# Residue changes in a nanobody interface with a molybdopterin synthase sulfur carrier subunit

The target was the molybdopterin synthase sulfur carrier subunit from Ixodidae, and the binder was a nanobody; residues are numbered sequentially along each chain as shown.

Target sequence: MPGWLSVRLLLFANARELAGTSEASLIVPAVLRDVDELKQIIFAAHPKLATLEHSAVIAVNESYIEPGVEVTLRQGDEVAFIPAISGG

Starting binder sequence: QVQLVETGGGLVQAGGSLRLSCVASGGTFIPLGMGWFRQAPGKERDFVAGISWREGSAYYQDSVKGRFTISRDNAKNTVYLQMNSLKPEDTAVYYCKAYLILLEDDYRFVVVWGRGTLVTVSS

Co-folded model of the target and the binder:
């Protein structure tokens, strides 16, 4: 698909448990309107993670992605899906 | 433009069954996944079930596991929700959600919601 590429999806804490893996390959657009679109692509591939939509944050190459800012990805980027710390 | 149309909602007694359908149509697209959400009166819209499009991997909210089954028909761009052993707490408007790639819009990713279908479960 033109304008789409492969990234490494890294899954932590209960996201790892829900998905049944700590890492997966994910096909994504090179340019996304915002971090919410990236979350939605993750949910399309890993539906169990949708239960964490409102508590999870995204980091790309260890940098958190600000809401409302365009996201540019490159082949082999690391996309971390990080649930909120539960229990306090 | 792409739209989702839900059908199959209605009134049913507790213990009964309903089958919801959602058809994605309008334009040229590749589905990445589809799912169902529901909104009960006074509550936020909650995840019910989802299915990845190519692999067919399904996931369910804990409260519906064993009672609801999500499935898809790739050729018809349709997702189904078979709801068995319905309880009054399942009463909600059920919304279809789709994750799509629009081929005619330079492979742009979009999320589309249906208008919803009301499911009422009486005791």
């Amino acid at each position: 698909m033109p304008g789409w590429l492969s990234v490494r999806l890294l899954l932590f804490a209960n996201a790892r448990e829900l998905a049944g893996t700590s890492e997966a390959s994910l096909i994504v657009p090179a340019v996304l309107r915002d971090v919410d679109e990236l979350k939605q692509i993750i949910f399309a591939a890993h539906p169990k993670l949708a239960t964490l939509e409102h508590s999870a944050v995204i980091a790309v190459n260890e940098s958190y992605i600000e809401p409302g800012v365009e996201v540019t990805l490159r082949q082999g980027d690391e996309v971390a899906f990080i649930p909120a710390i539960s229990g306090g | 433009q792409v739209q989702l149309v839900e059908t199959g909602g209605g009134l049913v007694q507790a213990g009964g069954s309903l089958r919801l359908s959602c058809v994605a149509s309008g334009g040229t697209f590749i589905p990445l996944g589809m799912g169902w959400f529901r909104q009960a009166p006074g509550k936020e819209r909650d995840f019910v079930a989802g299915i990845s499009w190519r692999e067919g991997s399904a996931y369910y909210q804990d409260s519906v596991k064993g009672r609801f089954t999500i499935s898809r028909d790739n050729a018809k761009n349709t997702v189904y929700l078979q709801m068995n052993s319905l309880k009054p707490e399942d009463t909600a408007v059920y919304y279809c959600k789709a994750y799509l790639i629009l081929l005619e819009d330079d492979y742009r990713f979009v999320v589309v919601w249906g208008r919803g279908t009301l499911v009422t479960v009486s005791s």

Structures and outcomes alike were computed: nothing was tested at the bench, and every effect on binding described here is a model's prediction.

## CDR3 beside M1 and W4, and CDR2 beside P47

Trial 1 changed a residue in CDR3 of the starting design, the first parent: I101->P. The isoleucine side chain packed against the target's M1 and W4, a small greasy patch at the start of the target chain. In this model, the change appeared to leave the binder much worse at binding the target, so the parent kept I101. No reliable placement of the proline variant on the target was obtained, so its contacts cannot be read. A likely reason is that proline restricts the backbone, which may have disturbed the shape of the loop.

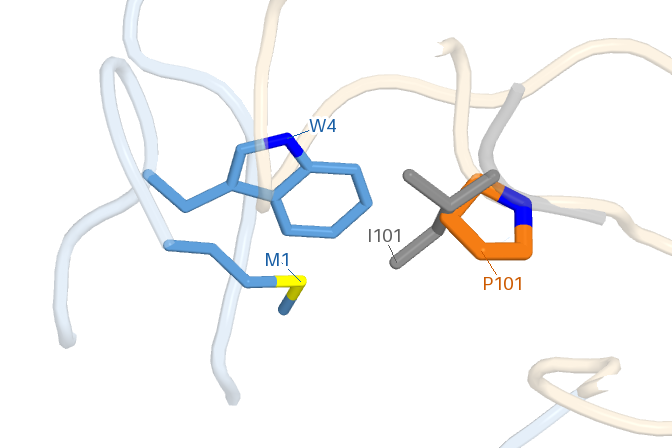
Close-up of I101->P laid onto the parent's pose, with the old side chain in gray, the new one in orange and the target's M1 and W4 in blue. These views use one predicted model apiece and draw its polar contacts as dashes; a bond that most other predictions lack is treated as absent in the text.

Trial 2 moved to CDR2 with G50->N. Glycine has no side chain, and G50 made only marginal contact with the target's P47. Binding was evaluated for this change, which was predicted to hurt it plainly, and the parent stayed as it was. The new asparagine did pack against P47, so the loss came despite added contact. One possible reading is that a bulkier, polar side chain was a poor fit beside a nonpolar proline, where glycine had taken up almost no room.

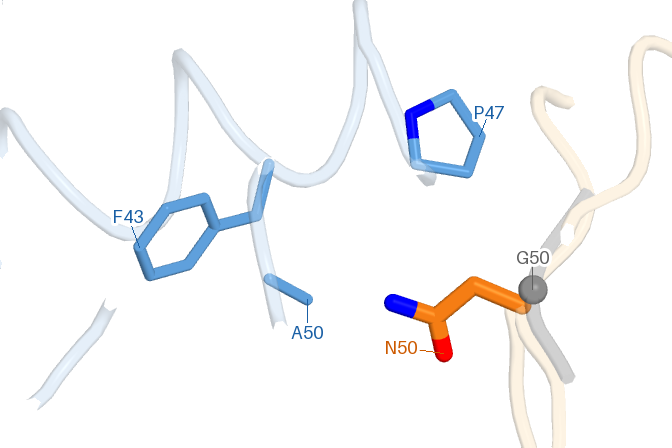
Close-up of G50->N with the target's F43, P47 and A50.

## CDR3 from Q40 to the start of the target

Trial 3 changed K97->T in CDR3. The lysine formed a hydrogen bond with the target's Q40, a polar residue on a helix. Put simply, the change was predicted to make the binder stick to the target less tightly, by a plain margin, and K97 was retained. The threonine had no lasting contact with the target. Threonine can also form hydrogen bonds, but it is much shorter than lysine, and the probable cause is that it could not reach Q40.

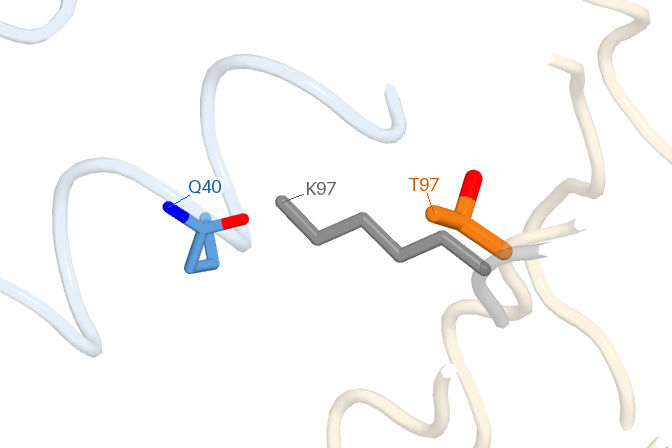
Close-up of K97->T with the target's Q40.

Trial 4 returned to position 101 with I101->V. In the parent, I101 still packed against the target's M1 and W4. With the parent as the point of comparison, the predicted binding outcome was a gain, and V101 was carried forward into a new parent. The valine packed against the same two target residues. The list of contacts therefore does not explain the gain; valine is slightly smaller than isoleucine and just as nonpolar, so a somewhat easier fit is possible but unproven.

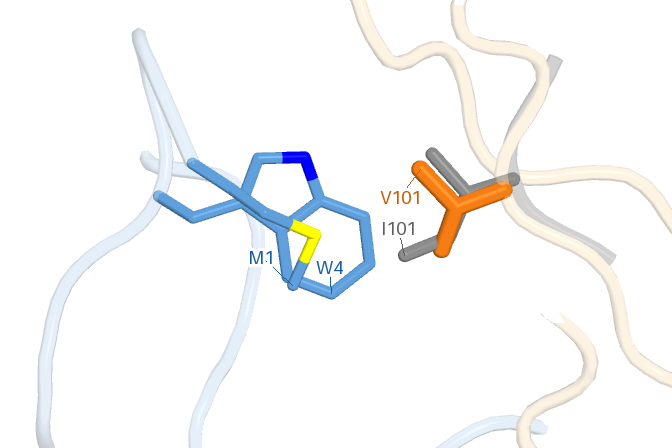
Close-up of I101->V with the target's M1 and W4.

Trial 5, on the parent carrying V101, made the change Y107->I in CDR3. The tyrosine side chain packed against the target's M1 and P2, while the backbone of the same residue formed a hydrogen bond with W4. The change was predicted to make the binder bind the target far worse, and the parent kept Y107. The isoleucine packed against P2 and W4, but contact with M1 and the backbone hydrogen bond were both gone. Losing that bond, along with the large aromatic side chain, probably accounts for much of the drop.

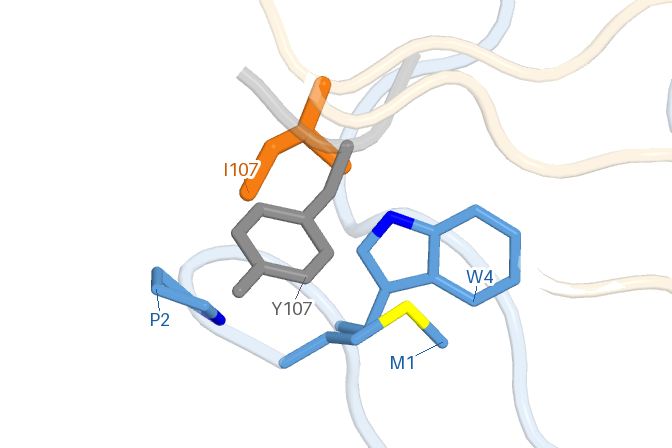
Close-up of Y107->I with the target's M1, P2 and W4.

## CDR2 at position 55, and the CDR3 aromatics

Trial 6 changed E55->D in CDR2. The glutamate had no lasting contact with the target. The change to the binder was predicted to bring an improvement of plain size, and D55 joined V101 in the parent. The aspartate made no lasting contact with the target either. Both residues are negatively charged, and aspartate is the shorter by one carbon. The contacts give no reason for the gain, and any effect may have arisen within the binder itself.

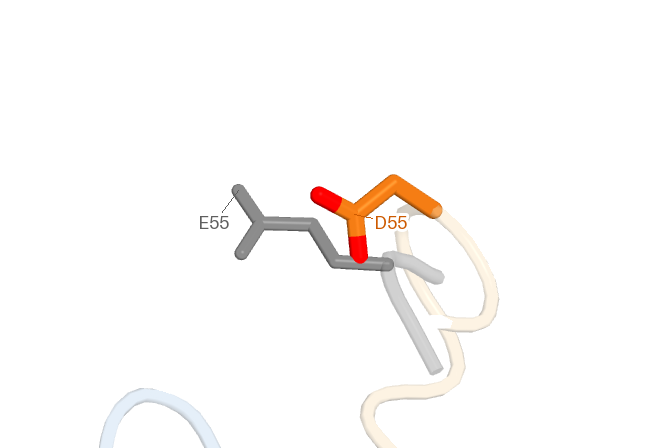
Close-up of E55->D, with no target residue close enough to be drawn.

Trial 7 changed Y99->I in CDR3. The tyrosine packed against Q40, F43 and A44, all on one helix of the target. In this model, the change appeared to leave the binder much worse at binding the target, and Y99 was kept. The isoleucine still packed against Q40 and A44 but lost F43. Elsewhere, the binder's F109 came into contact with its own L32, and the binder's R108 no longer sat near the target's R33, a pairing of like charges whose loss might have been expected to help. The likeliest reason for the decline is that isoleucine lacks the tyrosine's aromatic ring and hydroxyl group.

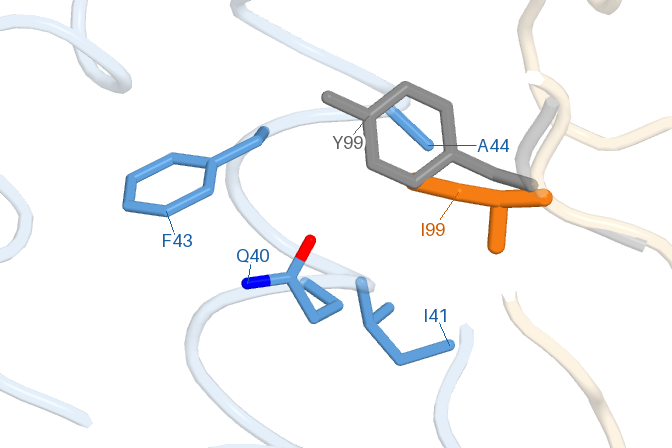
Close-up of Y99->I with the target's Q40, I41, F43 and A44.

Trial 8 changed F109->Y in CDR3. The phenylalanine packed against the target's W4, Q40 and I41, bridging a strand and a helix. Binding was evaluated for this change, which was predicted to hurt it severely, so F109 remained in the parent. The model gave no trustworthy placement for the variant. Tyrosine keeps the aromatic ring and adds one hydroxyl group, so the added polarity or size was probably unwelcome in this largely nonpolar spot.

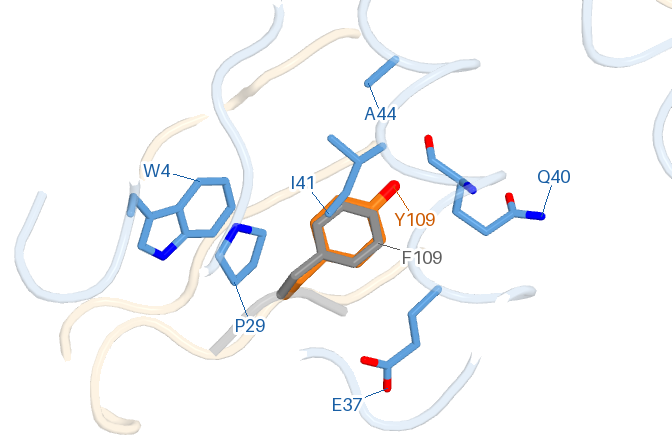
Close-up of F109->Y with the target's W4, P29, E37, Q40, I41 and A44.

Trial 9 tried a different residue at the same position, F109->L. The starting point was unchanged, with F109 against W4, Q40 and I41 of the target. Put simply, the change was predicted to make the binder stick to the target less tightly; the loss was plain, though smaller than the one for tyrosine, and F109 stayed. The leucine packed against the target's E37 and I41 and lost W4 and Q40. Leucine is nonpolar but smaller and not aromatic, so it probably filled the site less well.

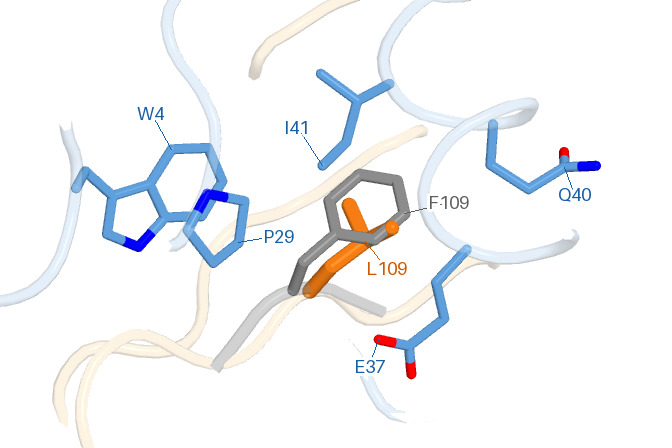
Close-up of F109->L with the target's W4, P29, E37, Q40 and I41.

## CDR3 positions 107, 109 and 99

Trial 10 repeated Y107->I, now on the parent that also carried D55. Y107 again packed against the target's M1 and P2, with its backbone hydrogen-bonded to W4. Compared with this parent, the predicted binding outcome was a large loss, as it had been before, and Y107 was kept. This time the isoleucine held on to P2 alone. The backbone hydrogen bond was absent again, and R108 of the binder was no longer close to the target's R33. The same inference holds: isoleucine did not replace what the tyrosine and its backbone had supplied.

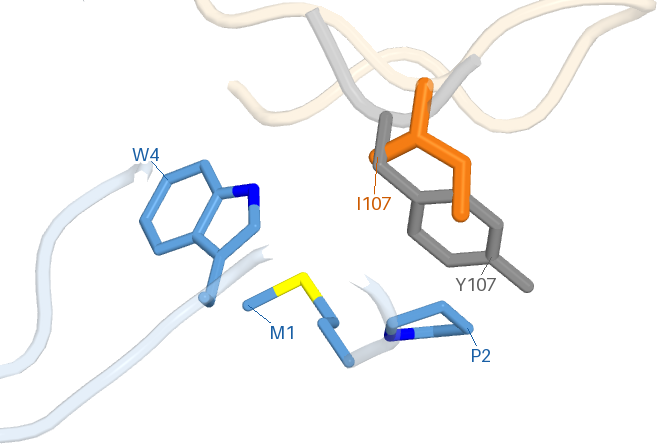
Close-up of Y107->I, on the parent with D55, with the target's M1, P2 and W4.

Trial 11 changed F109->H. The phenylalanine it replaced packed against W4, Q40 and I41 of the target. The change was predicted to make the binder bind the target far worse, and the parent was left alone. No dependable placement was found for the histidine variant. Histidine is aromatic but polar, and, as with tyrosine, polarity at this mostly greasy site is the likely problem.

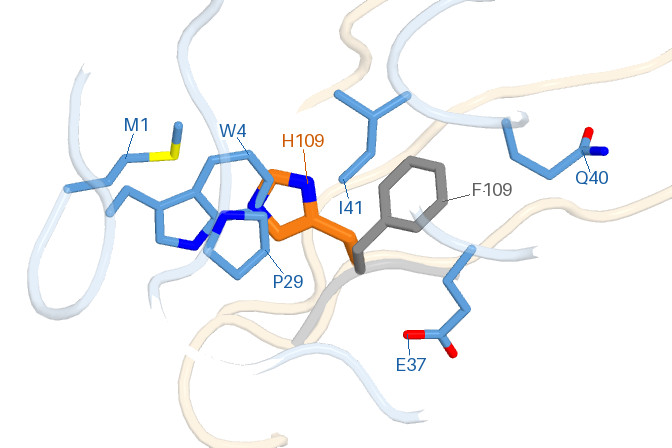
Close-up of F109->H laid onto the parent's pose, with the target's M1, W4, P29, E37, Q40 and I41.

Trial 12 changed Y99->L. The tyrosine's partners were the target's Q40, F43 and A44. This change to the binder was predicted to cause a steep decline, and Y99 stayed in place. The leucine packed against Q40 only. At a distance from the change, the binder's F47 also lost its packing against the target's P47 and K48. Like isoleucine, leucine offers neither an aromatic ring nor a hydroxyl group, which probably left the helix poorly covered.

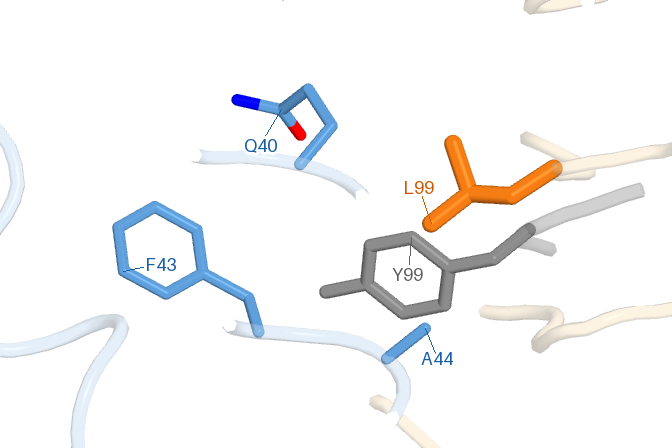
Close-up of Y99->L with the target's Q40, F43 and A44.

## CDR1 at W4, and CDR3 along its length

Trial 13 turned to CDR1 with L32->I. The leucine packed against the target's W4. In this model, the change appeared to leave the binder about as good at binding the target as before, and the parent kept L32. The isoleucine packed against the target's A44 instead of W4. The two side chains are equally large and both nonpolar, which may be why the exchange of one contact for another made so little difference.

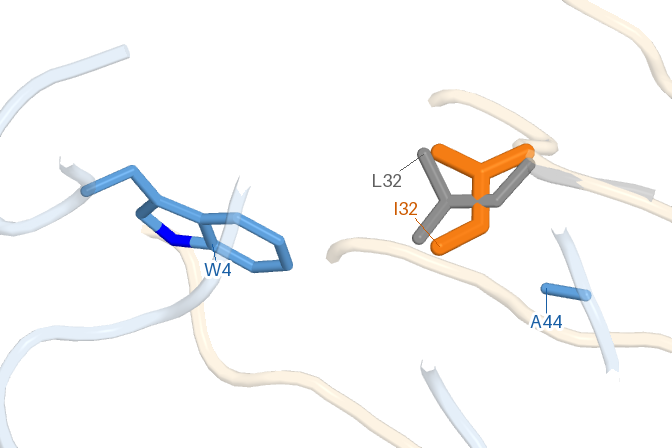
Close-up of L32->I with the target's W4 and A44.

Trial 14 changed L102->P in CDR3. The leucine had no lasting contact with the target, although its neighbor V101 did. Binding was evaluated for this change, which was predicted to hurt it badly, and L102 was retained. The proline had no lasting contact with the target either, so direct contacts do not explain the loss. Proline's restriction of the backbone is a plausible cause, since the residues on either side belong to the loop that carries most of the interface.

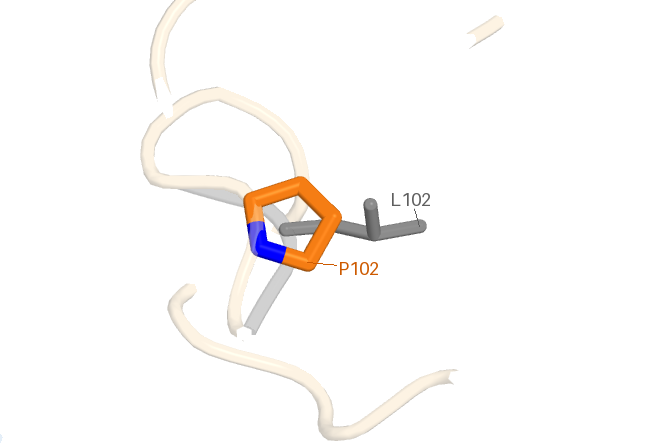
Close-up of L102->P, with no target residue close enough to be drawn.

Trial 15 changed K97->W. As before, the lysine was hydrogen-bonded to the target's Q40. Put simply, the change was predicted to make the binder stick to the target far less tightly, and K97 remained. The tryptophan variant had no believable placement on the target. Tryptophan is bulky and carries no charge, so it probably could not stand in for a long, slender lysine.

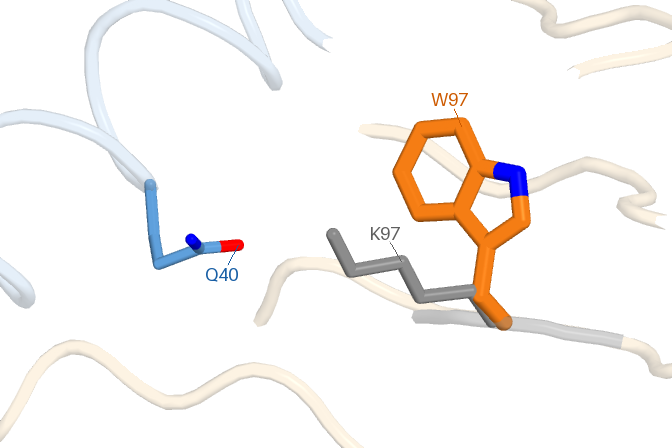
Close-up of K97->W laid onto the parent's pose, with the target's Q40.

Trial 16 changed Y107->S. The tyrosine side chain covered the target's M1 and P2, and its backbone was hydrogen-bonded to W4. Against the parent, the predicted binding outcome was a plain loss, and Y107 was kept. The backbone hydrogen bond to W4 survived, but the packing against M1 and P2 did not. F47 of the binder also lost its contacts with the target's P47 and K48. Serine is small and polar, so the missing bulk probably mattered even with the backbone bond in place.

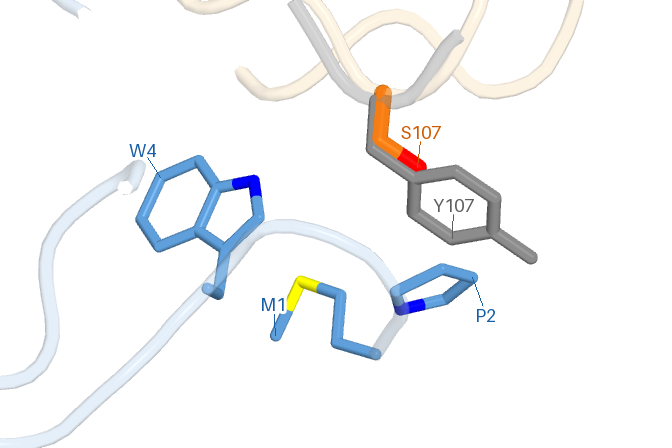
Close-up of Y107->S with the target's M1, P2 and W4.

Trial 17 changed Y99->H. The tyrosine packed against Q40, F43 and A44 of the target. The change was predicted to make the binder bind the target far worse, and the parent held on to Y99. The histidine nevertheless packed against all three of the same residues, and its side chain formed hydrogen bonds with both the side chain and the backbone of Q40. On contacts alone this looked like an even trade or better, so they do not explain the loss. Histidine's ring is smaller and more polar than tyrosine's, which may have counted against it.

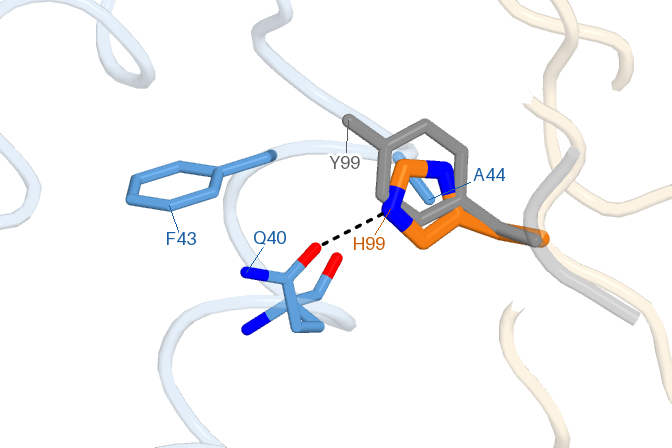
Close-up of Y99->H with the target's Q40, F43 and A44.

## CDR2 beside A44 and A45, and CDR3 at position 109

Trial 18 changed S52->N in CDR2. The serine only grazed the target's A44. The change to the binder was predicted to be an improvement of plain size, and N52 joined V101 and D55 in the parent. The asparagine side chain packed against the target's A45 and formed a hydrogen bond with the backbone of that residue. Asparagine is larger than serine and its amide group bonds readily with backbone, so the new contact is a reasonable explanation for the gain.

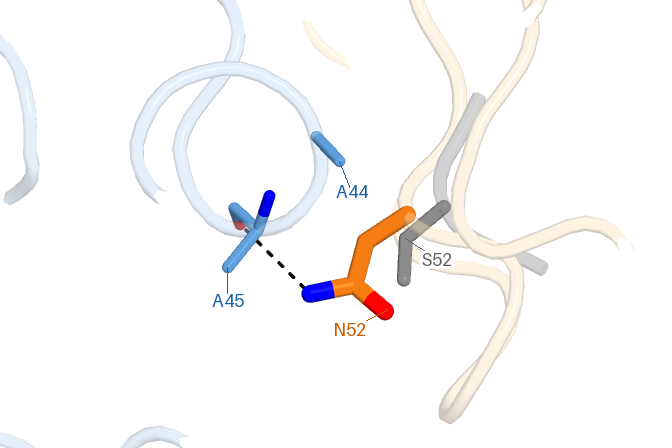
Close-up of S52->N with the target's A44 and A45.

Trial 19 changed F109->R. The phenylalanine still packed against the target's W4, Q40 and I41. In this model, the change appeared to leave the binder much worse at binding the target, and F109 was kept. The arginine variant could not be placed on the target with any confidence. A positive charge was probably costly in a site lined largely by nonpolar side chains.

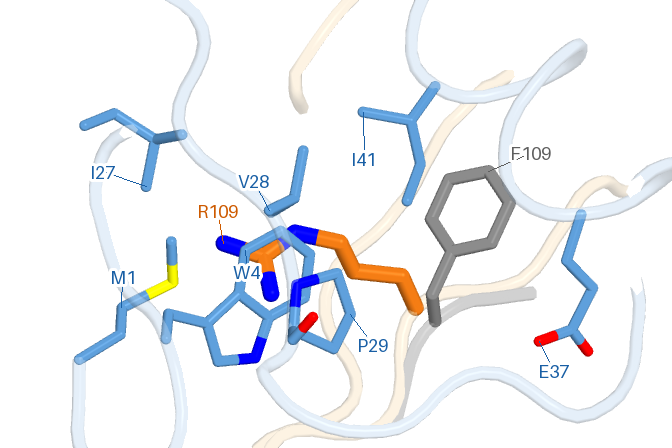
Close-up of F109->R laid onto the parent's pose, with the target's M1, W4, I27, V28, P29, E37 and I41.

## The final design

The best design was the parent left after trial 19. It differed from the start by I101->V, E55->D and S52->N, and was predicted to bind far better than the start.

Final binder sequence: QVQLVETGGGLVQAGGSLRLSCVASGGTFIPLGMGWFRQAPGKERDFVAGINWRDGSAYYQDSVKGRFTISRDNAKNTVYLQMNSLKPEDTAVYYCKAYLVLLEDDYRFVVVWGRGTLVTVSS

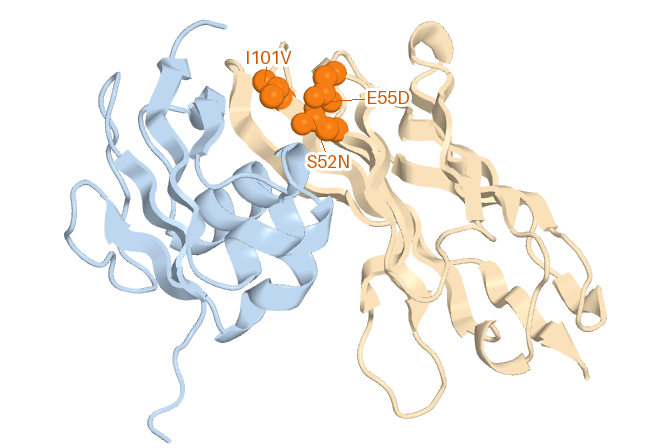
The whole final complex, with the target in pale blue, the binder in pale orange and the side chains that differ from the start as orange spheres.

## What this target wants from a binder

The predictions favored a binder whose CDR3 lies across the target's first residues and the helix around Q40 to A44. Position 109 carried much of that interface and called for phenylalanine: leucine was the least damaging replacement, while tyrosine, histidine and arginine were all far worse. Position 99 called for tyrosine, since isoleucine, leucine and histidine all failed badly, the last despite good apparent contacts. Position 107 also favored tyrosine, whose side chain covered M1 and P2 while its backbone bonded to W4; serine kept that bond and still lost ground.

At position 97, the predictions favored a long lysine able to reach Q40, over a short threonine or a bulky tryptophan. Position 101 favored a compact nonpolar side chain, with valine ahead of isoleucine. Proline is best avoided at 101 and 102, where it was predicted to be very harmful.

CDR2 played a supporting part. Asparagine suited position 52, where it could bond to the backbone of A45, but not position 50, where glycine was preferred beside P47. Aspartate was favored over glutamate at 55 for reasons the contacts do not show. In CDR1, position 32 accepted either leucine or isoleucine. Overall, the predictions favored preserving the CDR3 aromatics and seeking gains through small changes around them, while remembering that added contacts did not always bring better predicted binding.